User: What surface does this 94-residue minibinder cover on its target, the SMP-30/Gluconolactonase/LRE-like region domain-containing protein from Rhodococcus hoagii?

Target, possibly a single domain: MLTTHNLGTPGLTRIPADRPGSPERVRSDLGTVDGVATDGDRVYLTTSFDPVSELKILSASDLRGPVRAIPLPGIGPLNVADDLTVGPDGAVYLAYNVAGKVLRVDPVAGTSCEIASGLMLTSAVKFGAGPGWDSRALYAVGFDGAVRKLTPPVG

Starting binder: SELGRVLELARRSGREPSPELVRAIDRIADREDQGELPALLAYGYIRFRLPPEKLVASARDHLDDDERVRGAAIALRAQGRHDEAEELERRARQ

Modelled complex:
């Protein structure tokens, strides 16, 4: 399991399933990393407070290897990029907590677009899973405890 | 921005920022002109579980500032104070 770590210098940590009490710090050269998601061999990370918000991409089979960065719009500390998820289309969906926006990022093309706004203090997005949820719908989760089903994007 | 840097340092200290960092956040919240900062201030109060009273007082003094009102109401709801959030929102609508 991969997680991010903020005590002292922010970084990426691995928690082995067979040794959960033995976390292993992988690296700390990633900036103010916060959200983490995986899709096959790809590991995706957001940065919350760096001057430029980024989606960072690295290989799960080479966690100390090269990092790609996709710059995202806006001023980092006014966005506060937070949690993220990989959609069924293979794109990355992430929350701008403070800016109140949700972005869709195409990690192959390195492009992004805003798909929702006006969602002040939204910390996470996820696709529906389990009984009573639509697995093709994106849901936004806010600091107020609200779960909002997002309208499908026009494009 | 100075507030963003303060909040980054507070986040790096874990869930309990020092009293000095809390006072720095509170001083920024006392400003009459907050520009684009109300959402970021609310983020800080909620993330670090600070009492939201300064956000609420600021919103009551500036009921026409939609972001202050929304941020304060969300901070109240994050602590389960739903009736107070609704009352603040009612005042803003008058």
């Amino acid at each position: 399991m991969l997680t991010t770590h903020n005590l002292g210098t922010p970084g990426l940590t691995r928690i082995p399933a067979d040794r959960p009490g033995s976390p292993e710090r992988v690296r700390s050269d990633l900036g103010t990393v916060d959200g983490v998601a995986t899709d096959g061999d790809r590991v995706y990370l957001t940065t919350s407070f760096d001057p430029v918000s980024e989606l960072k991409i690295l290989s799960a089979s080479d966690l100390r290897g090269p990092v790609r960065a996709i710059p995202l719009p806006g001023i980092g500390p006014l966005n506060v990029a937070d949690d993220l998820t990989v959609g069924p289309d293979g794109a990355v969906y992430l929350a701008y907590n403070v800016a109140g926006k949700v972005l869709r990022v195409d990690p192959v093309a390195g492009t992004s677009c805003e798909i929702a706004s006006g969602l002040m203090l939204t910390s996470a997005v996820k696709f529906g899973a389990g009984p009573g949820w639509d697995s093709r719908a994106l849901y936004a989760v806010g600091f107020d405890g609200a779960v909002r089903k997002l309208t499908p994007p026009v494009g | 921005s100075e507030l963003g840097r303060v909040l980054e340092l507070a986040r790096r200290s874990g869930r309990e920022p020092s009293p000095e960092l809390v006072r720095a956040i509170d001083r920024i919240a006392d400003r009459e002109d907050q520009g684009e900062l109300p959402a970021l201030l609310a983020y800080g109060y909620i993330r670090f579980r600070l009492p939201p009273e300064k956000l609420v007082a600021s919103a009551r003094d500036h009921l026409d500032d939609d972001e202050r009102v929304r941020g304060a109401a969300i901070a109240l709801r994050a602590q389960g104070r739903h009736d107070e959030a609704e009352e603040l929102e009612r005042r803003a609508r008058q």

Reply: Binder helices 1, 3 and 5 cover a surface made mostly of loops, where the target's hydrophobic Phe49, Val98, Met120, Leu121 and Phe143 lie among polar groups. All structures and binding effects here are computed predictions, not measurements. Each round mutates the template, meaning the best binder so far, and is compared with it.

User: Gly71 in helix 5 grazes target Met120. Estimate whether p.Gly71Phe improves, impairs or maintains binding.

Reply: It impairs predicted binding. Phe71 rests against target Met120 and Leu121, and binder Phe48 gains target Leu7. However, binder Ala39 and Glu67 leave Met120, and binder Arg70 loses its hydrogen bond to target Gly118. The ring probably displaces its neighbours.

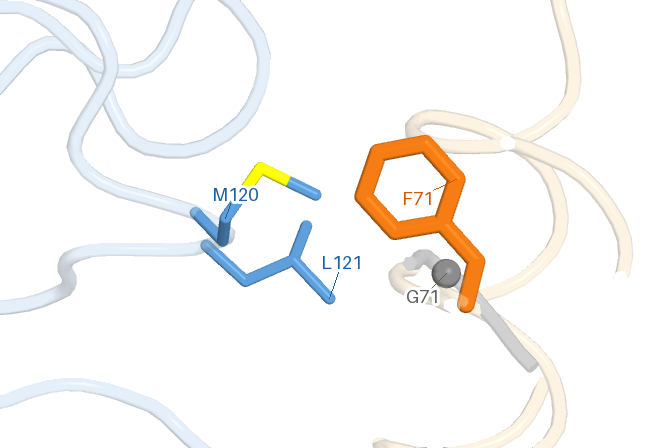
The p.Gly71Phe site, with the old residue gray, the new one orange, and target Met120 and Leu121 blue. In every panel, a dashed line is a polar contact in that particular model; a bond that most other predictions lack is treated as absent in the text.

User: In helix 1, Leu7 has no steady contact, Glu8 touches target Thr32 and Phe49, and Arg11 touches Phe49 and forms a salt bridge with target Asp34. Would p.Leu7Ala + p.Glu8Asp + p.Arg11Met be affinity-maturing?

Reply: Yes, predicted affinity rises, and this becomes the template. Binder Ala7 and Leu3 now meet target Pro77, Met11 lies against target Thr32 and Phe49, and Asp8 has no stable partner. Nonpolar packing may outweigh the lost salt bridge, though no single mutation can be credited.

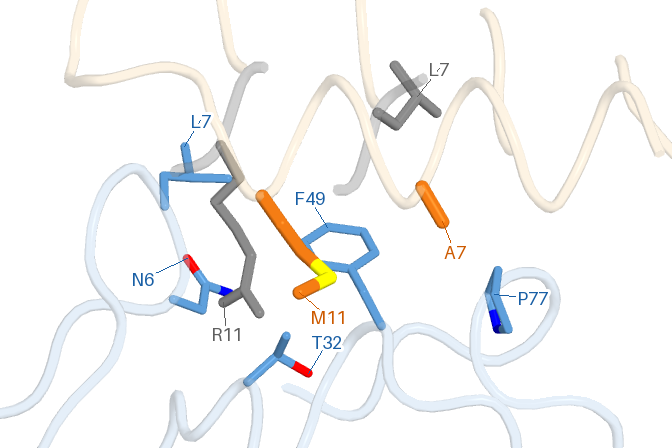
Mutations p.Arg11Met and p.Leu7Ala near target Thr32, Phe49 and Pro77, with the old binder laid onto the new pose.

User: Arg70 in helix 5 hydrogen-bonds to the backbone of target Gly118 and leans on target Met120. What happens with p.Arg70Asp?

Reply: Predicted binding decreases sharply, and the binder cannot be placed reliably. Aspartate is short and cannot donate a side-chain hydrogen bond, so it probably replaces neither interaction.

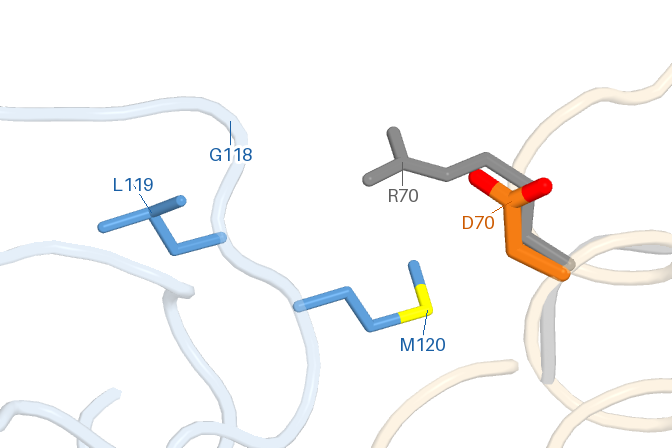
The p.Arg70Asp variant laid onto the template's pose, beside target Gly118, Leu119 and Met120.

User: Loop residue Ser13 shares a backbone hydrogen bond with target Gly8, and Phe48 in helix 3 touches target Leu7. Ile74 in helix 5 sits against target Met120, Leu121, Phe143 and Asp144. Does p.Ser13Asn + p.Phe48Ile + p.Ile74Lys leave binding better or worse?

Reply: Far worse in the prediction, with no dependable arrangement of the complex. Lysine in a largely hydrophobic patch is a plausible cause, but this round cannot separate the mutations.

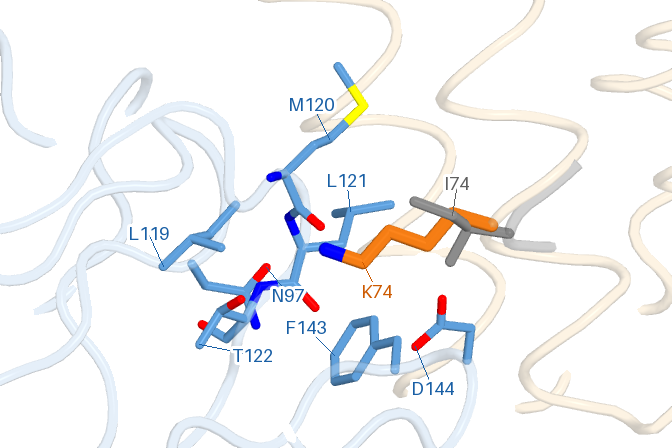
Mutation p.Ile74Lys near target Met120, Leu121, Phe143 and Asp144, with the variant laid onto the template's pose.

User: Arg12 in helix 1 brushes target Gly8, Ala39 in helix 3 contacts target Val98 and Met120, and Glu67 in helix 5 also meets Met120. Estimate the effect of p.Arg12Phe + p.Ala39Gln + p.Glu67Leu.

Reply: It is expected to impair binding severely, and no trustworthy pose emerges. Glutamine may be too large and polar for alanine's niche, although the other mutations could contribute.

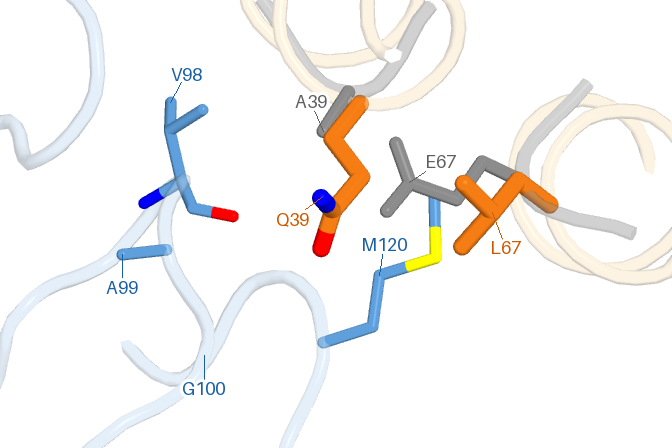
Mutations p.Ala39Gln and p.Glu67Leu with target Val98, Ala99, Gly100 and Met120.

User: Would p.Arg70Glu mature affinity, replacing the arginine that reaches target Gly118 and Met120?

Reply: No, predicted affinity erodes badly, and the binder's placement is uncertain. Glutamate is longer than aspartate but likewise acidic, which suggests this site depends on arginine's hydrogen-bond donors, reach or positive charge.

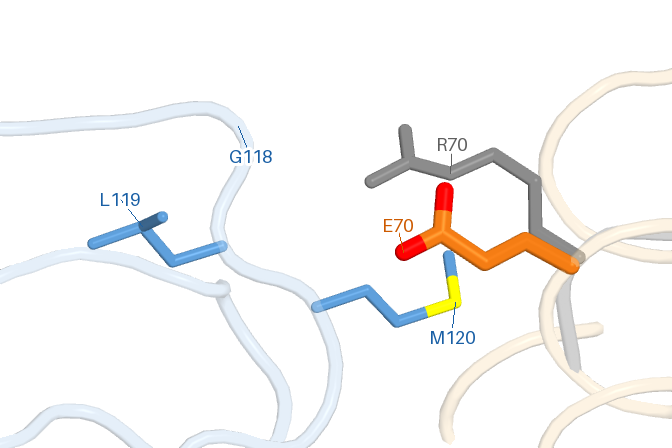
The p.Arg70Glu variant overlaid on the template's pose, near target Gly118, Leu119 and Met120.

User: Suppose p.Ile74Lys comes alone, where isoleucine meets target Met120, Leu121, Phe143 and Asp144. What happens to binding?

Reply: Modelled binding decreases steeply, leaving no reliable pose. This mutation is therefore damaging by itself. Burying a charge probably costs more than any pairing with target Asp144 could repay.

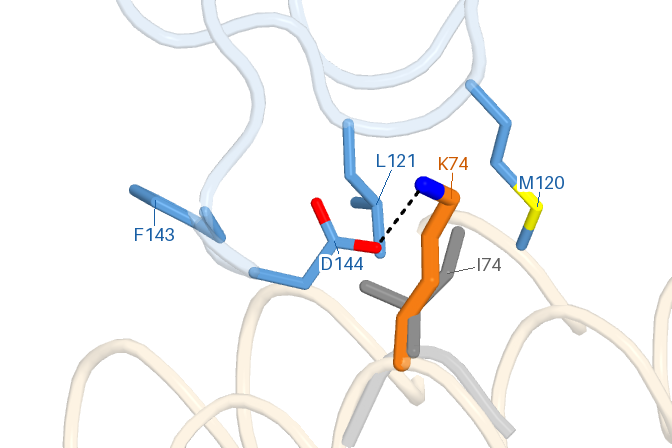
Mutation p.Ile74Lys among target Met120, Leu121, Phe143 and Asp144.

User: Ser13 has that backbone bond to target Gly8. Tell me whether p.Ser13Val binds better or worse than the template.

Reply: Worse, as computed. Val13 keeps no lasting contact with the target. Since the lost bond belongs to the backbone, branched valine may act by changing the loop's preferred shape.

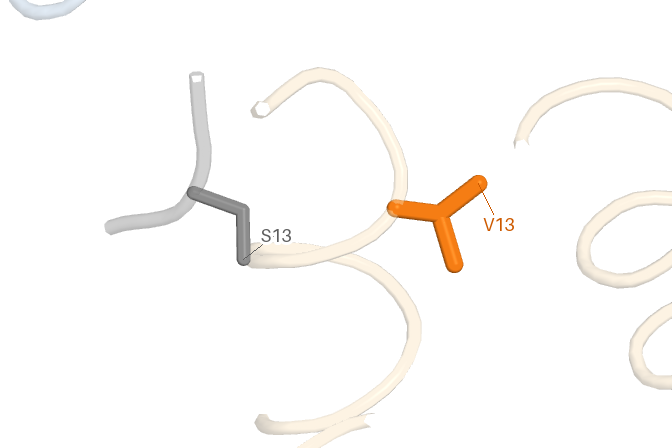
Mutation p.Ser13Val, with the old binder laid onto the new pose and no target residue near enough to draw.

User: Gly44 in helix 3 has no regular target partner. Does p.Gly44Leu improve, impair or maintain binding?

Reply: It improves predicted binding and joins the template. Leu44 only skims target Phe49, so contacts explain little. Leucine favors helices more than glycine does and may steady this one.

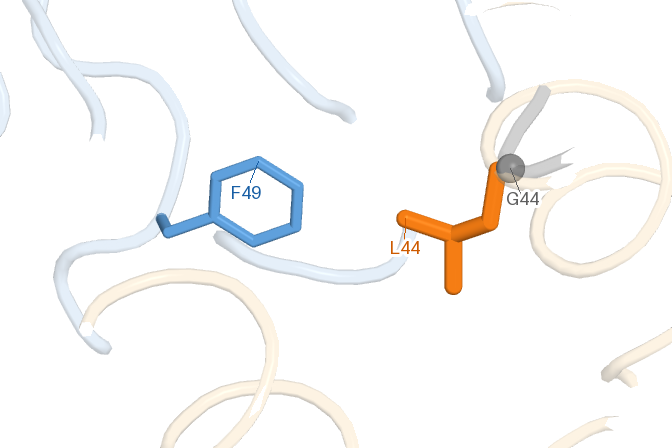
Mutation p.Gly44Leu beside target Phe49.

User: Leu40 in helix 3 nestles against target Phe49 and Val98. Would p.Leu40His count as affinity-maturing?

Reply: No, computed affinity erodes greatly. His40 keeps target Val98 and hydrogen-bonds to the backbone of target Pro77, but gives up Phe49. Binder Leu3 and Ala7 also lose Pro77, and binder Ala10 loses Phe49. The polar ring seems to gain its bond at the expense of wider hydrophobic packing.

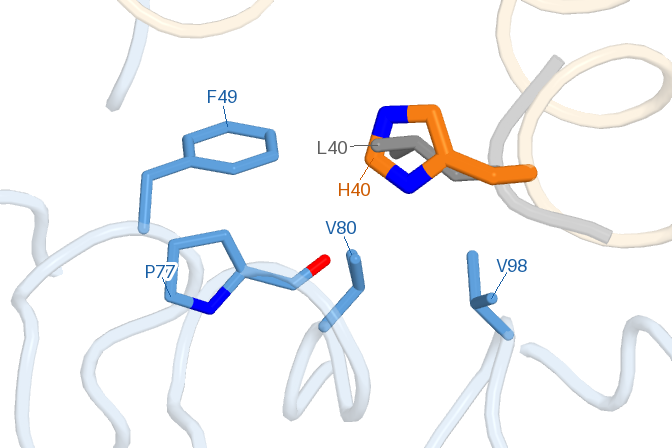
Mutation p.Leu40His with target Phe49, Pro77, Val80 and Val98.

User: Met11 in helix 1 touches target Thr32 and Phe49, and its backbone bonds to that of target Gly8. What happens on introducing p.Met11Gly?

Reply: Predicted binding increases, making this the template. Gly11 only brushes target Pro10, Thr32 and Phe49. Binder Gly14 gains a backbone hydrogen bond to target Gly8, while binder Phe48 loses target Leu7. Removing the side chain may let the adjoining loop settle more favorably.

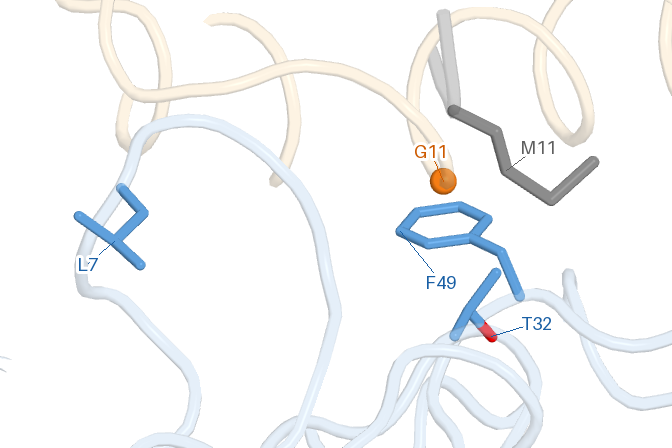
Mutation p.Met11Gly near target Leu7, Thr32 and Phe49.

User: Binder Ala7 contacts target Pro77, Leu40 contacts target Phe49 and Val98, and Glu67 contacts target Met120. Is binding better or worse with p.Ala7Leu + p.Leu40Met + p.Glu67Met?

Reply: Much worse, by prediction. Binder Leu7 reaches target Phe49 and Pro77, but Met40 keeps only Val98, Met67 hardly meets Met120, and binder Leu3 loses target Pro77 and Leu78. Bulk at position 7 or altered shape at 40 may disturb the fit, though neither is isolated.

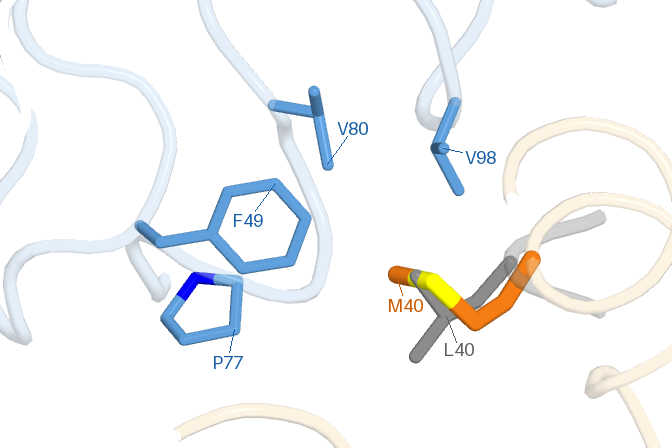
Mutation p.Leu40Met with target Phe49, Pro77, Val80 and Val98.

User: Ala42 in helix 3 lightly touches target Leu121. Estimate how p.Ala42Val affects binding.

Reply: It is predicted to impair binding heavily. Val42 makes fuller contact with Leu121, yet binder Glu67 loses target Met120, Arg70 loses its bond to target Gly118, and binder Arg77 leaves target Asp144. The added bulk probably wedges helix 5 away.

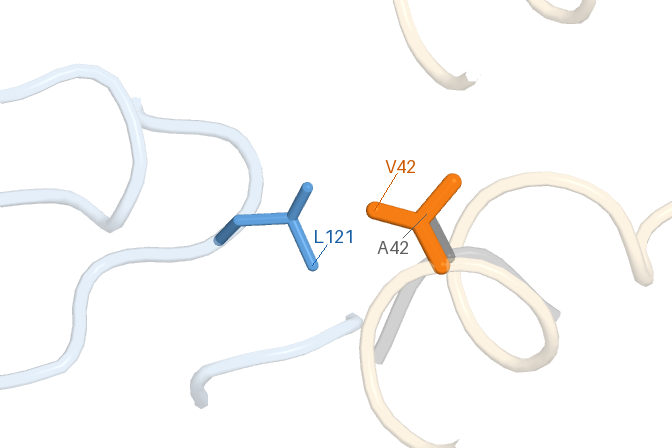
Mutation p.Ala42Val beside target Leu121.

User: Glu67 rests on target Met120. Would p.Glu67Met alone mature affinity?

Reply: No, predicted affinity stays about flat, so the template is unchanged. Met67 still lies against Met120, though binder Ile74 loses that contact. A long side chain may suffice here without the charge, which points toward the other mutations in the earlier combination containing Met67.

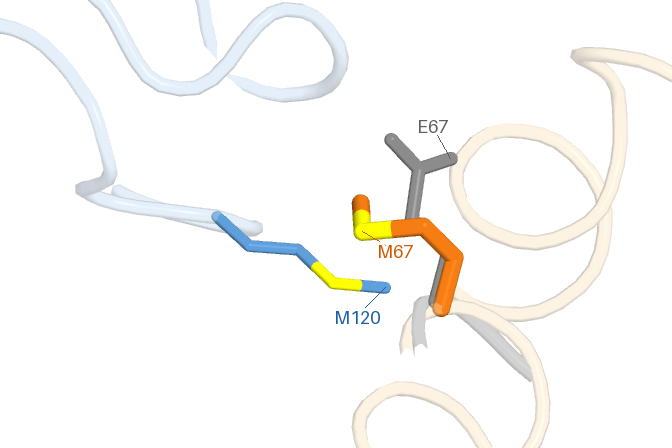
Mutation p.Glu67Met beside target Met120.

User: Gly11 skims target Pro10, Thr32 and Phe49, loop residue Gly14 bonds to target Gly8, and Gly71 grazes target Met120 and Leu121. What happens with p.Gly11Met + p.Gly14Asn + p.Gly71Ile?

Reply: Computed binding decreases greatly. Met11 meets target Thr32, Asn14 trades the Gly8 bond for contact with target Asn6, and Ile71 presses on Met120. Binder Ala42 and Ala78 gain target Leu121 and Phe143 respectively, but Ala39 loses Met120, Leu40 loses Phe49, and Arg70 loses its Gly118 bond. The resemblance to p.Gly71Phe suggests crowding at 71, although the blame may be shared.

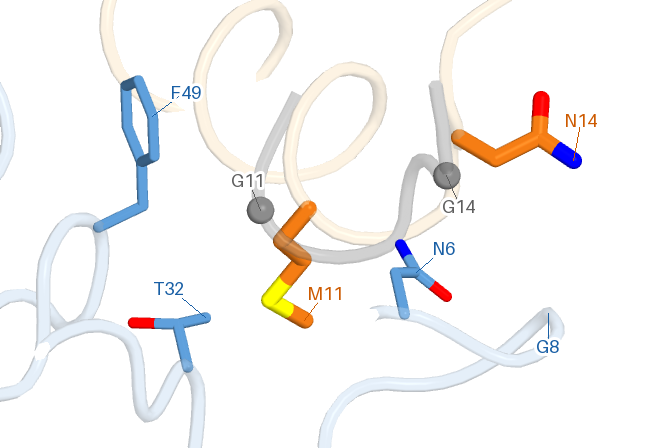
Mutations p.Gly11Met and p.Gly14Asn with target Asn6, Gly8, Thr32 and Phe49.

User: Arg12 in helix 1 has only glancing contact with target Gly8, Thr9 and Pro10. Does p.Arg12Ser leave binding better or worse?

Reply: Neither; predicted binding looks about equal, and the template stays. Ser12 brushes the same residues, so arginine's length and charge appear to add little.

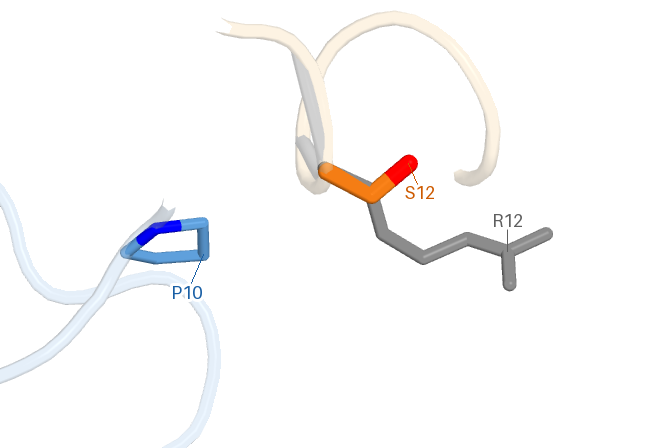
Mutation p.Arg12Ser beside target Pro10.

User: For that same arginine, skimming target Gly8, Thr9 and Pro10, estimate the effect of p.Arg12Leu.

Reply: It is expected to roughly maintain binding and is not carried forward. Leu12 lightly touches target Gly8 and Pro10, consistent with a tolerant position at the interface's edge.

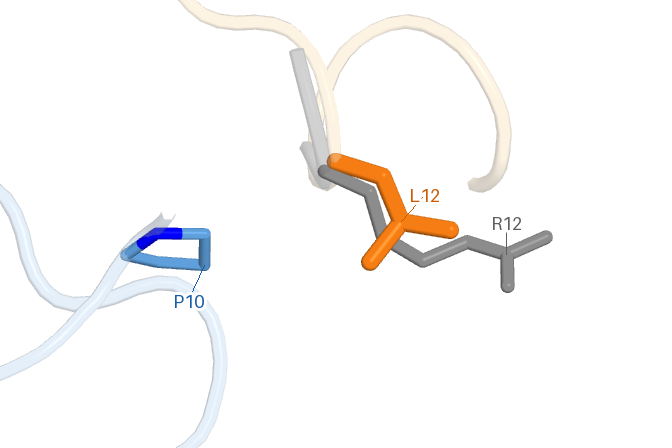
Mutation p.Arg12Leu beside target Pro10.

User: Which design ranks best overall, and what does this target want from a binder?

Reply: The best carries p.Leu7Ala + p.Glu8Asp + p.Arg11Gly + p.Gly44Leu. It is predicted to bind far better than the start, with a confidently modelled interface.

Its sequence: SELGRVADLAGRSGREPSPELVRAIDRIADREDQGELPALLAYLYIRFRLPPEKLVASARDHLDDDERVRGAAIALRAQGRHDEAEELERRARQ

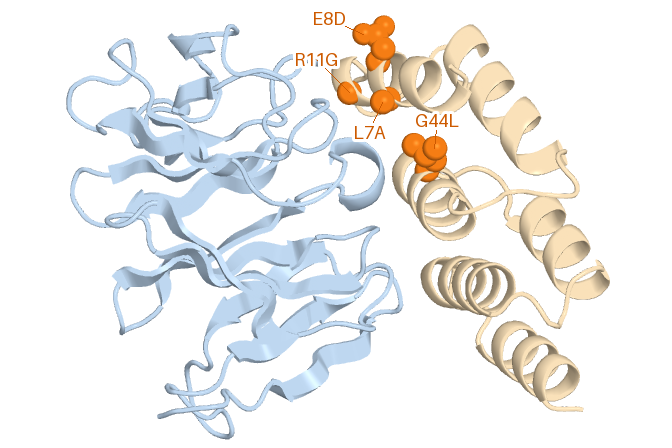
The whole final complex, with the target pale blue, the binder pale orange, and side chains that differ from the start as orange spheres.

The predictions favor a closely fitted hydrophobic centre. On helix 3, that means leucine at 40 against target Phe49 and Val98, with Ala39 against target Val98 and Met120. Binder Tyr43 spans target Phe49, Val80, Asn97, Val98 and Phe143, and binder Ile46 meets Phe143, though neither is varied here. On helix 5, they favor nonpolar Ile74 in the patch around target Leu121 and Phe143, and Arg70 bonding to the backbone of target Gly118, with Arg77 resting on target Asp144.

Small residues are favored where space seems tight: glycine at binder positions 11 and 71, alanine at 42, and possibly alanine at 7, which joins Leu3 on target Pro77. Leucine outranks glycine at 44, and the loop after helix 1 fares best with a backbone bond to target Gly8. Position 12 accepts serine or leucine, and 67 accepts methionine.

The predictions disfavor acids at 70, lysine at 74, histidine at 40, valine at 13, and added bulk at 42 or 71, where a new local contact comes with losses elsewhere in the interface.